# Design review: a helical minibinder for an AAA-type ATPase protein

The starting design is an 88-residue minibinder that lays two helices along a largely helical target, an ATPase AAA-type core domain-containing protein from Acetobacteraceae (possibly a single domain of it). All structures and binding outcomes here are computational estimates, and none has been measured.

Target sequence: MPLTVNKENTDMNSIITSGITPAMIPGIRKAIEICEEYAAENCLICVDEVERLCQSNDWKDVTKHELAAIHRHQSNLCTRIADHLRAPIGEGDAA

Starting design: DAEESEDEEALSAKLLAKFEAIINKFLAGLEKNQKKIKALRKKFKKIEESEDEDDEEAYKKIRKEIKEIMETDDDMEKEFVKALAALQ

Structure prediction before any mutation:
Amino acid sequence: MPLTVNKENTDMNSIITSGITPAMIPGIRKAIEICEEYAAENCLICVDEVERLCQSNDWKDVTKHELAAIHRHQSNLCTRIADHLRAPIGEGDAA
Amino acid sequence: DAEESEDEEALSAKLLAKFEAIINKFLAGLEKNQKKIKALRKKFKKIEESEDEDDEEAYKKIRKEIKEIMETDDDMEKEFVKALAALQ
């Protein structure tokens, strides 16, 4: 989902010196939300696939394991991007 | 910087456009890879249902595509971080 142009008029002066404008914050928060939704969706798929793998040890299960692994990879990626986005808006954790 | 106030609105709009482009590029790539993964899951299920469970080449092809998607994801992250750092 693409970000839209933001026309909001709040706290413009306090943010400009950091390179982030008030108009950018709602868009950044939407991007964080999208990334976290993808992260959660992929995490759920990964958990479901890992549970099924614990019940089988076939060579086709190697491929099923890698399908689960890509969802873990996607979840971790989206979490890292959300963290990268939180840093410039001052919502980053110590991580 | 003395010229900051004169070009403040122009600079703000330019930063917003650059930031949105960086984010939208990442999100577009992410969506494309999500669709590829969903397609790979459908291919996997179809192979399982065909009862040709010894079709190692079909499974190997799926695993190769998975690795390519992971590489693309890693490249997308590197481009995103680099672009974001350059913006600041």

The binder's first helix presents a hydrophobic stripe that includes Phe19, Phe26, Leu30, Ile37 and Phe44, while its Arg41 and Glu48 form salt bridges with target Glu49 and Lys64. The second helix runs back alongside it, following the target from Trp59 to Leu85. Each candidate is made from the best design so far, called the parent, and substitutions always refer to the binder.

## Ile66Leu

The predicted binding outlook for Ile66Leu is neutral. Leucine at this second-helix position rests against target Glu66, Leu67 and Ile70 just as isoleucine does, which suggests that either shape fits. Contacts with target Ala69 and His84 drop away elsewhere at no evident cost, and the parent stays.

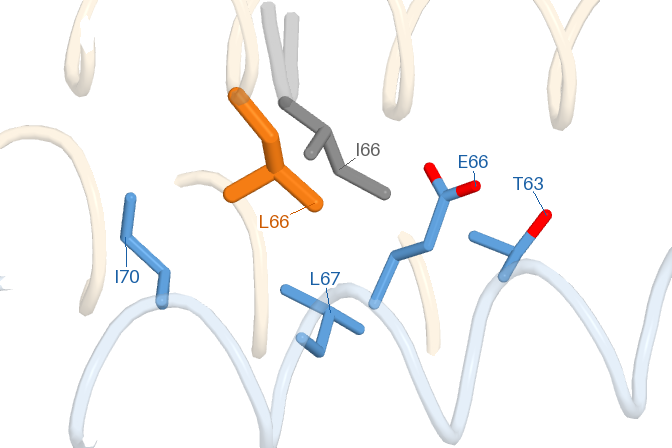
Ile66Leu, with the old side chain in gray, the new one in orange, and target Thr63, Glu66, Leu67 and Ile70 in blue. The close-ups each come from a single predicted structure, whose polar contacts are dashed; the description keeps to bonds found in a majority of the models.

## Glu8Arg and Ile66Leu

Once Glu8Arg and Ile66Leu are made, the binder is expected to grip the target about as tightly as the parent does. Leu66 again keeps its neighbors, while Arg8, early in the first helix, gives up the glutamate's contact with target Ile16. Neither substitution is kept.

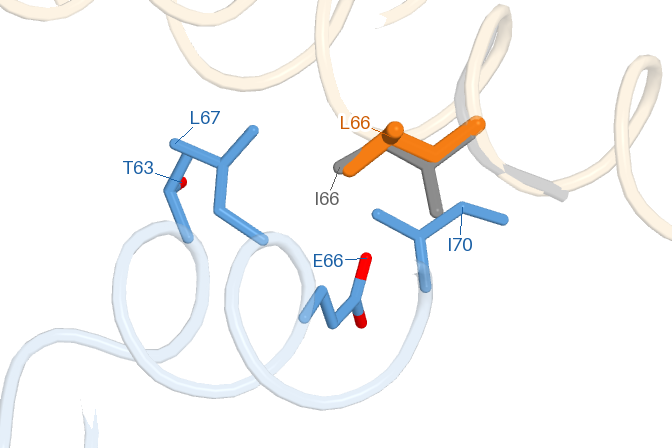
Ile66Leu beside target Thr63, Glu66, Leu67 and Ile70.

## Glu8Met

The binder is modified through Glu8Met, and its predicted affinity holds steady. Methionine could in principle suit the hydrophobic target Ile16, but it finds no stable partner in the model. The parent is unchanged.

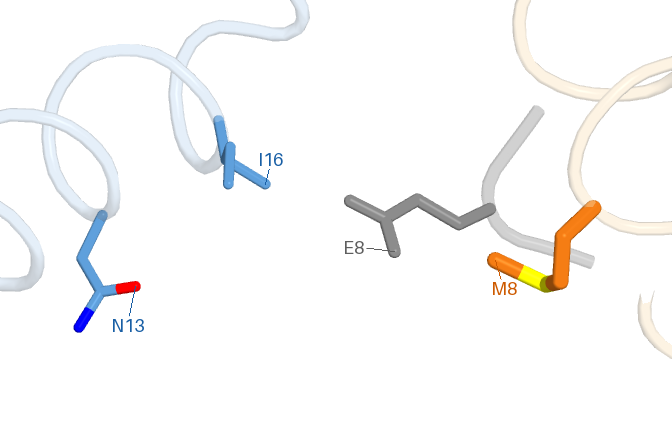
Glu8Met near target Asn13 and Ile16.

## Leu27Glu and Asp55Asn

Here Leu27Glu and Asp55Asn keep modelled binding steady. Leu27 in the first helix leans on target Ile34, which glutamate only grazes, and position 55 in the second helix has no lasting contact in either form. Binder Tyr59 also leaves target Trp59 and Lys60. The contacts do not explain why these losses are tolerated, and the pair is set aside.

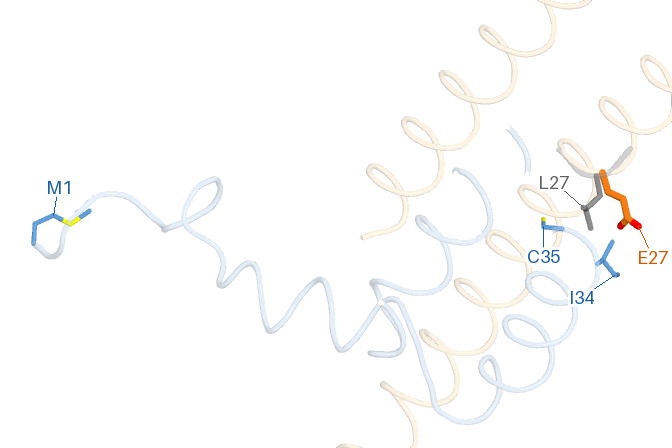
Leu27Glu with target Met1, Ile34 and Cys35.

## Asn24Ile and Glu56Tyr

Relative to the parent, Asn24Ile with Glu56Tyr leaves the computed association much the same. In the first helix, Ile24 loses the asparagine's contact with target Pro2 and its hydrogen bond to the backbone of target Leu3. In the second, Tyr56 settles against target Trp59, which glutamate only brushes. The effects may cancel or both be small, and neither substitution goes forward.

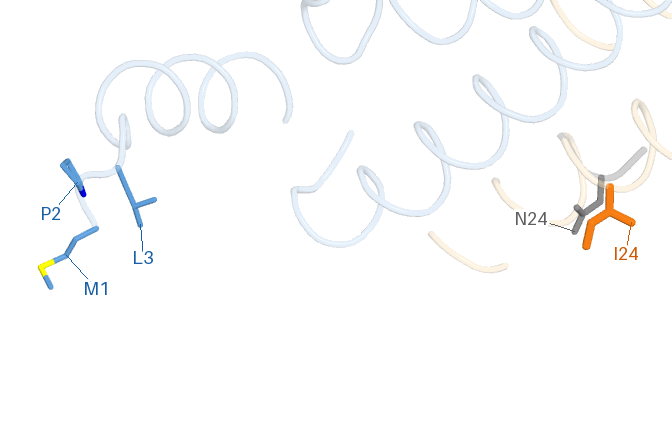
Asn24Ile next to target Met1, Pro2 and Leu3.

## Glu20Asp

For Glu20Asp, the computed outlook is neutral. Glu20 in the first helix only just reaches target Leu3 and Thr4, and the shorter aspartate holds on to neither. There is probably little to lose here, and the parent stands.

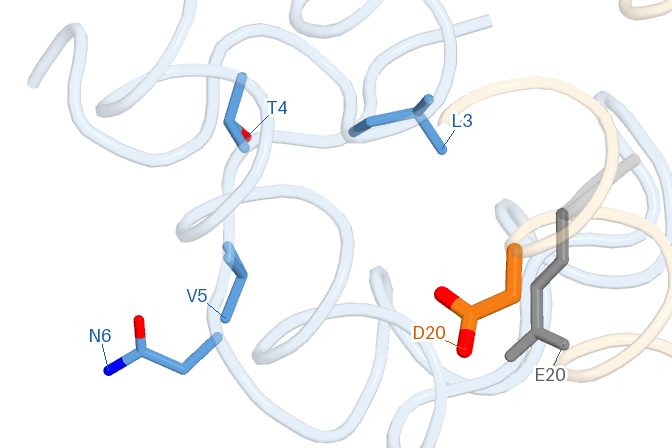
Glu20Asp near target Leu3, Thr4, Val5 and Asn6.

## Glu8Ala

With Glu8Ala in place, the binder is predicted to hold the target about as firmly as the parent does. Alanine loses the contact with target Ile16, as arginine and methionine do, so that contact appears dispensable. The substitution is not adopted.

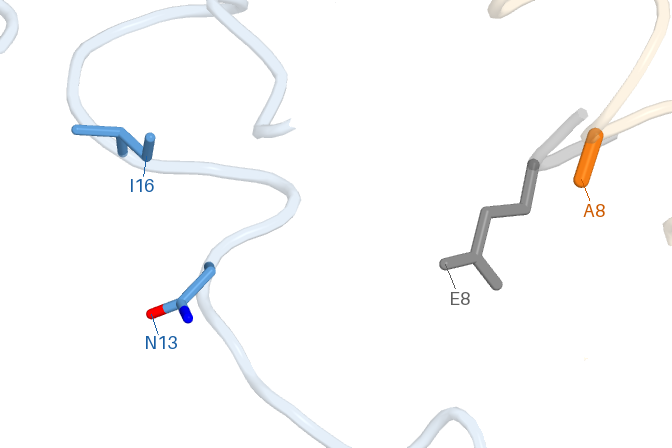
Glu8Ala with target Asn13 and Ile16.

## Asn24Val

This candidate carries Asn24Val, and its expected affinity stays level. Valine gives up target Pro2 and the backbone hydrogen bond to target Leu3, while binder Phe19 picks up target Ile20. Tested alone, the substitution suggests that this link to the target's N-terminus matters little. The starting design remains the parent.

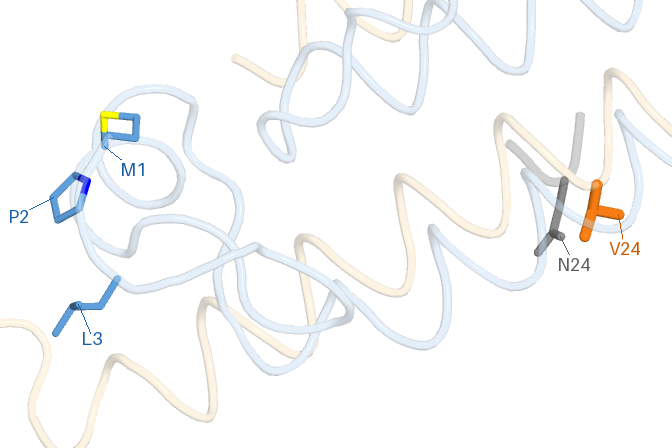
Asn24Val beside target Met1, Pro2 and Leu3.

## Asn24Asp and Leu30Phe

Here Asn24Asp and Leu30Phe raise predicted binding. Midway along the first helix, Leu30 touches target Tyr38 and Cys78. Phenylalanine keeps both and extends to target Gln74 and Leu77, while Asp24 releases the target's N-terminus. Binder Glu31 replaces Gln34 against target Tyr38, binder Leu15 gains target Met24, and binder Tyr59 loses target Trp59 and Lys60.

The larger ring plausibly fills the space between the target's helices more completely. Other substitutions at position 24 are neutral, which points toward Phe30, but no candidate isolates it. Both substitutions are carried forward in the new parent.

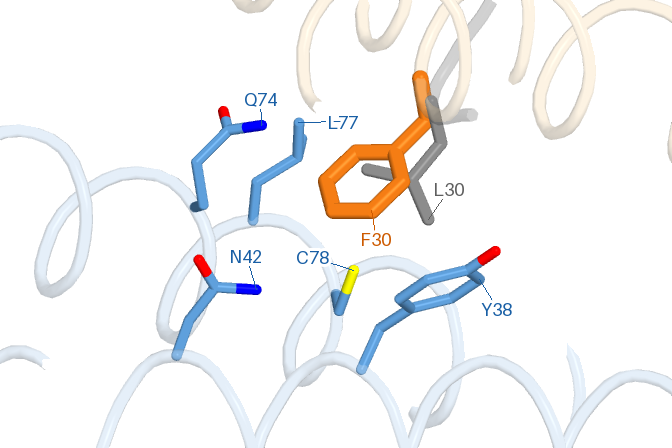
Leu30Phe among target Tyr38, Asn42, Gln74, Leu77 and Cys78.

## Leu84Glu

Relative to the new parent, Leu84Glu weakens the modelled association. Near the end of the second helix, leucine lies against target His84, whereas glutamate only skims target His84 and Pro88. Trading nonpolar packing for a charge with no clear partner is the likely cost, so leucine stays.

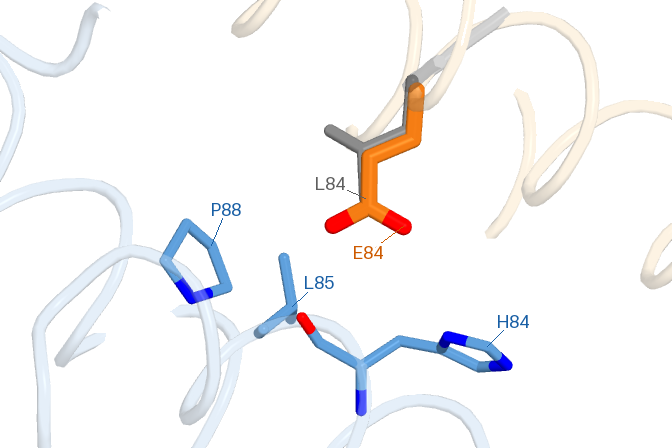
Leu84Glu with target His84, Leu85 and Pro88.

## Phe80Ile

The predicted binding outlook for Phe80Ile is negative. This second-helix ring spans target Ile81, His84 and Leu85, and isoleucine retains only Ile81. Binder Leu84 also shifts from target His84 to Leu85. Hydrophobic character seems insufficient without the ring's reach, and Phe80 is retained.

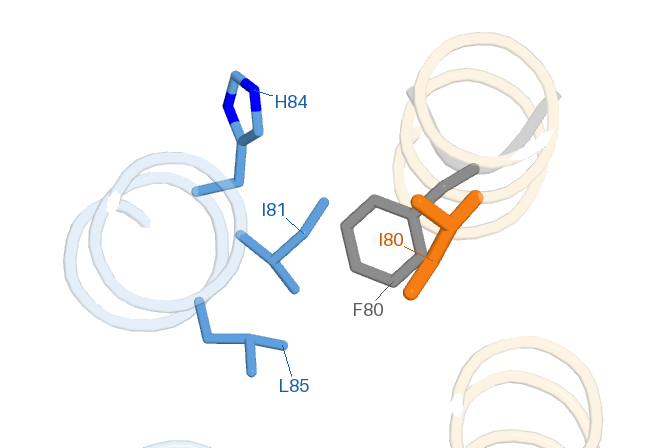
Phe80Ile facing target Ile81, His84 and Leu85.

## Asp73Gln

Once Asp73Gln is made, the binder is expected to grip more loosely than the parent does. In the parent's second helix, Asp73 sits against target His73 and Leu77. Glutamine keeps target Leu77 and hydrogen-bonds to target Gln74, but leaves the histidine. The new bond apparently fails to make up for the aspartate's charge or compact fit, and the candidate is dropped.

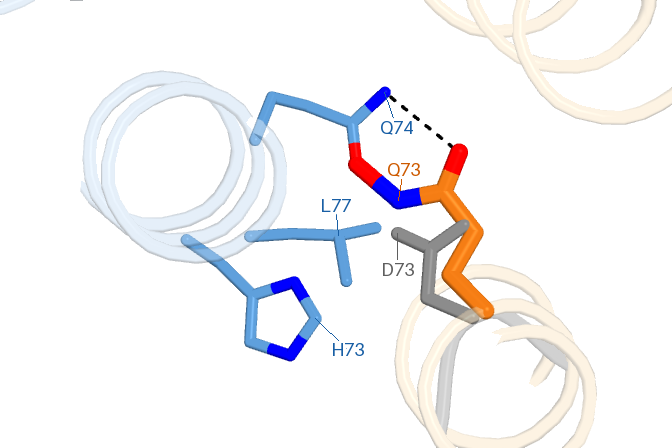
Asp73Gln beside target His73, Gln74 and Leu77.

## Ala2Pro and Asp73Leu

The binder is modified through Ala2Pro and Asp73Leu, and its computed affinity falls. Position 2 stays clear of the target, while Leu73 touches target His73, Gln74 and Leu77. Binder Glu31 loses its packing against target Tyr38, and binder Gln34 its hydrogen bond to target Asn42.

Both replacements of Asp73 remove a negative charge and fare worse, which suggests a preference for the small acid, although proline may contribute here. Neither substitution is kept.

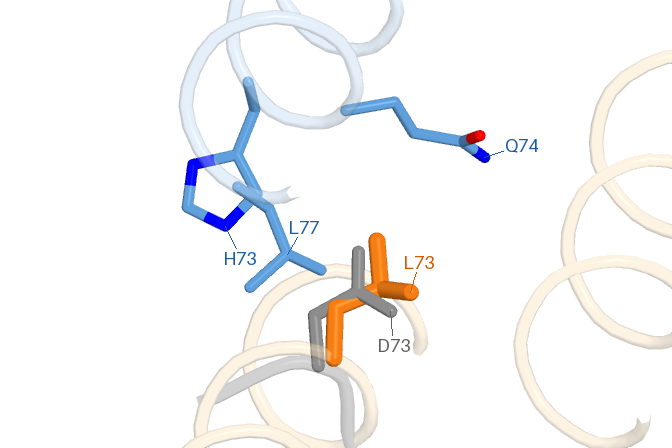
Asp73Leu with target His73, Gln74 and Leu77.

## Leu15Val and Tyr59Trp

Here Leu15Val and Tyr59Trp lower predicted binding. In the first helix, valine keeps target Met24 but loses target Gly19. In the second, the new tryptophan keeps target Thr63 and adds the target's own Trp59 and Lys60. Valine's shorter reach or lower helix propensity could outweigh that gain, or the bulky tryptophan could fit poorly. The effects cannot be separated, and the parent stays.

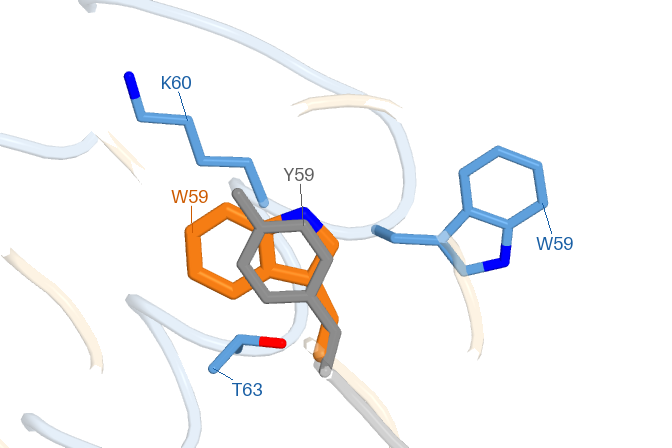
Binder Tyr59Trp near target Trp59, Lys60 and Thr63.

## Phe30Arg and Phe44Trp

Compared with the parent, Phe30Arg with Phe44Trp greatly weakens the predicted association. Arg30 keeps target Tyr38 and Gln74 but loses Leu77 and Cys78, and binder Glu31 no longer touches or hydrogen-bonds to target Tyr38. Farther along the first helix, Trp44 holds target Thr63 and Leu67 but loses Lys64.

Placing a charge in the partly hydrophobic site around position 30 is a plausible cause, though the tryptophan may share the blame. Both phenylalanines stay.

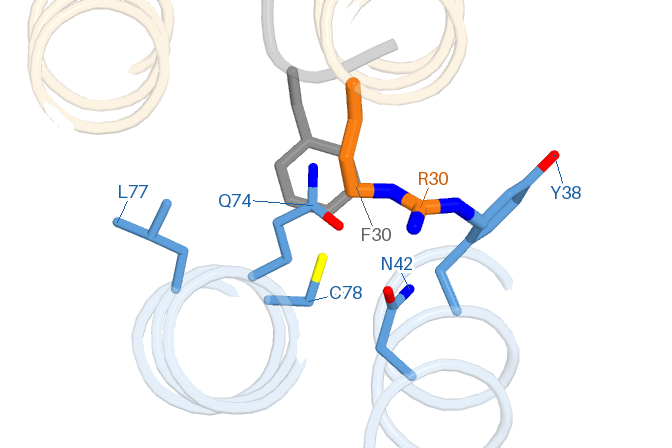
Phe30Arg among target Tyr38, Asn42, Gln74, Leu77 and Cys78.

## Arg41Lys

For Arg41Lys, the computed binding outlook is positive. Lysine preserves this first-helix position's salt bridge with target Glu49 and its packing against target His71. It adds a hydrogen bond to that histidine and avoids the arginine's close approach to target Arg52. Elsewhere, binder Asp73 hydrogen-bonds to target Gln74, and binder Glu77 reaches target Ile81.

The smaller cation probably keeps the attraction with less repulsion. This candidate becomes the parent.

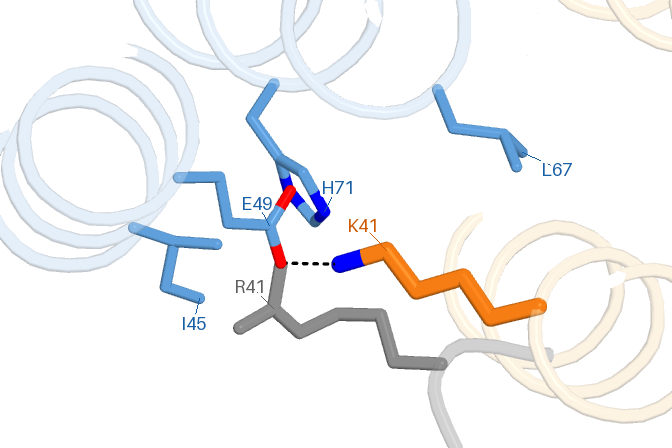
Arg41Lys with target Ile45, Glu49, Leu67 and His71.

## Gln34Leu and Glu48Pro

Once Gln34Leu and Glu48Pro are made, the binder is predicted to hold the target far more loosely than the parent does. Leu34 rests on target Tyr38, which glutamine only grazes, but Pro48 loses the salt bridge to target Lys64. Binder Lys41 also shifts its packing from target His71 to Leu67.

Proline removes a like-charge pairing with target Asp61, yet it cannot donate a backbone hydrogen bond and may distort the end of the first helix. That and the lost bridge could explain the drop, although Leu34 is not tested alone. The candidate is dropped.

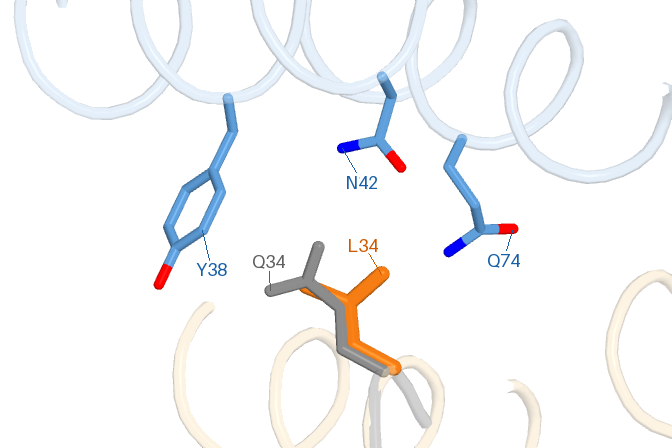
Gln34Leu near target Tyr38, Asn42 and Gln74.

## The resulting design

The best design carries Asn24Asp, Leu30Phe and Arg41Lys. It is predicted to bind far better than the starting design, and its interface is modelled with confidence.

Final sequence: DAEESEDEEALSAKLLAKFEAIIDKFLAGFEKNQKKIKALKKKFKKIEESEDEDDEEAYKKIRKEIKEIMETDDDMEKEFVKALAALQ

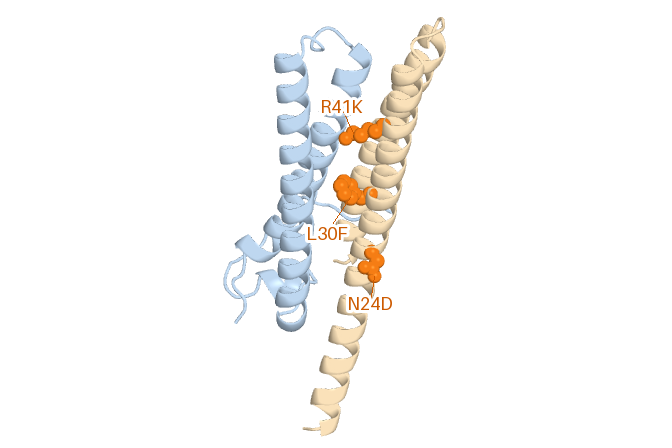
The whole final complex, with the target in pale blue, the binder in pale orange and the side chains that differ from the start as orange spheres.

## What this target wants from a binder

The predictions favor a long hydrophobic face with aromatic rings at binder positions 30 and 80. Phe30 reaches target Tyr38, Gln74, Leu77 and Cys78, while Phe80 covers target Ile81, His84 and Leu85, with a nonpolar Leu84 beside it on the binder. Binder Phe19, Phe26, Ile37 and Phe44 extend that face, though their individual contributions are untested, and position 66 accepts isoleucine or leucine.

Among polar residues, the predictions favor lysine at binder position 41, facing target Glu49 and His71, and aspartate at position 73, beside target His73 and Gln74. Binder Glu48 also seems worth keeping opposite target Lys64. Binder positions 8, 20 and 24 tolerate the substitutions tried.

The models argue against a smaller side chain at binder position 80, an acid at 84 and a neutral replacement at 73. On the less direct evidence of paired substitutions, they also disfavor Arg30 with Trp44, Leu34 with Pro48, and Val15 with Trp59. An added contact is no assurance of better predicted binding when it comes at the expense of existing packing or a well-placed charge.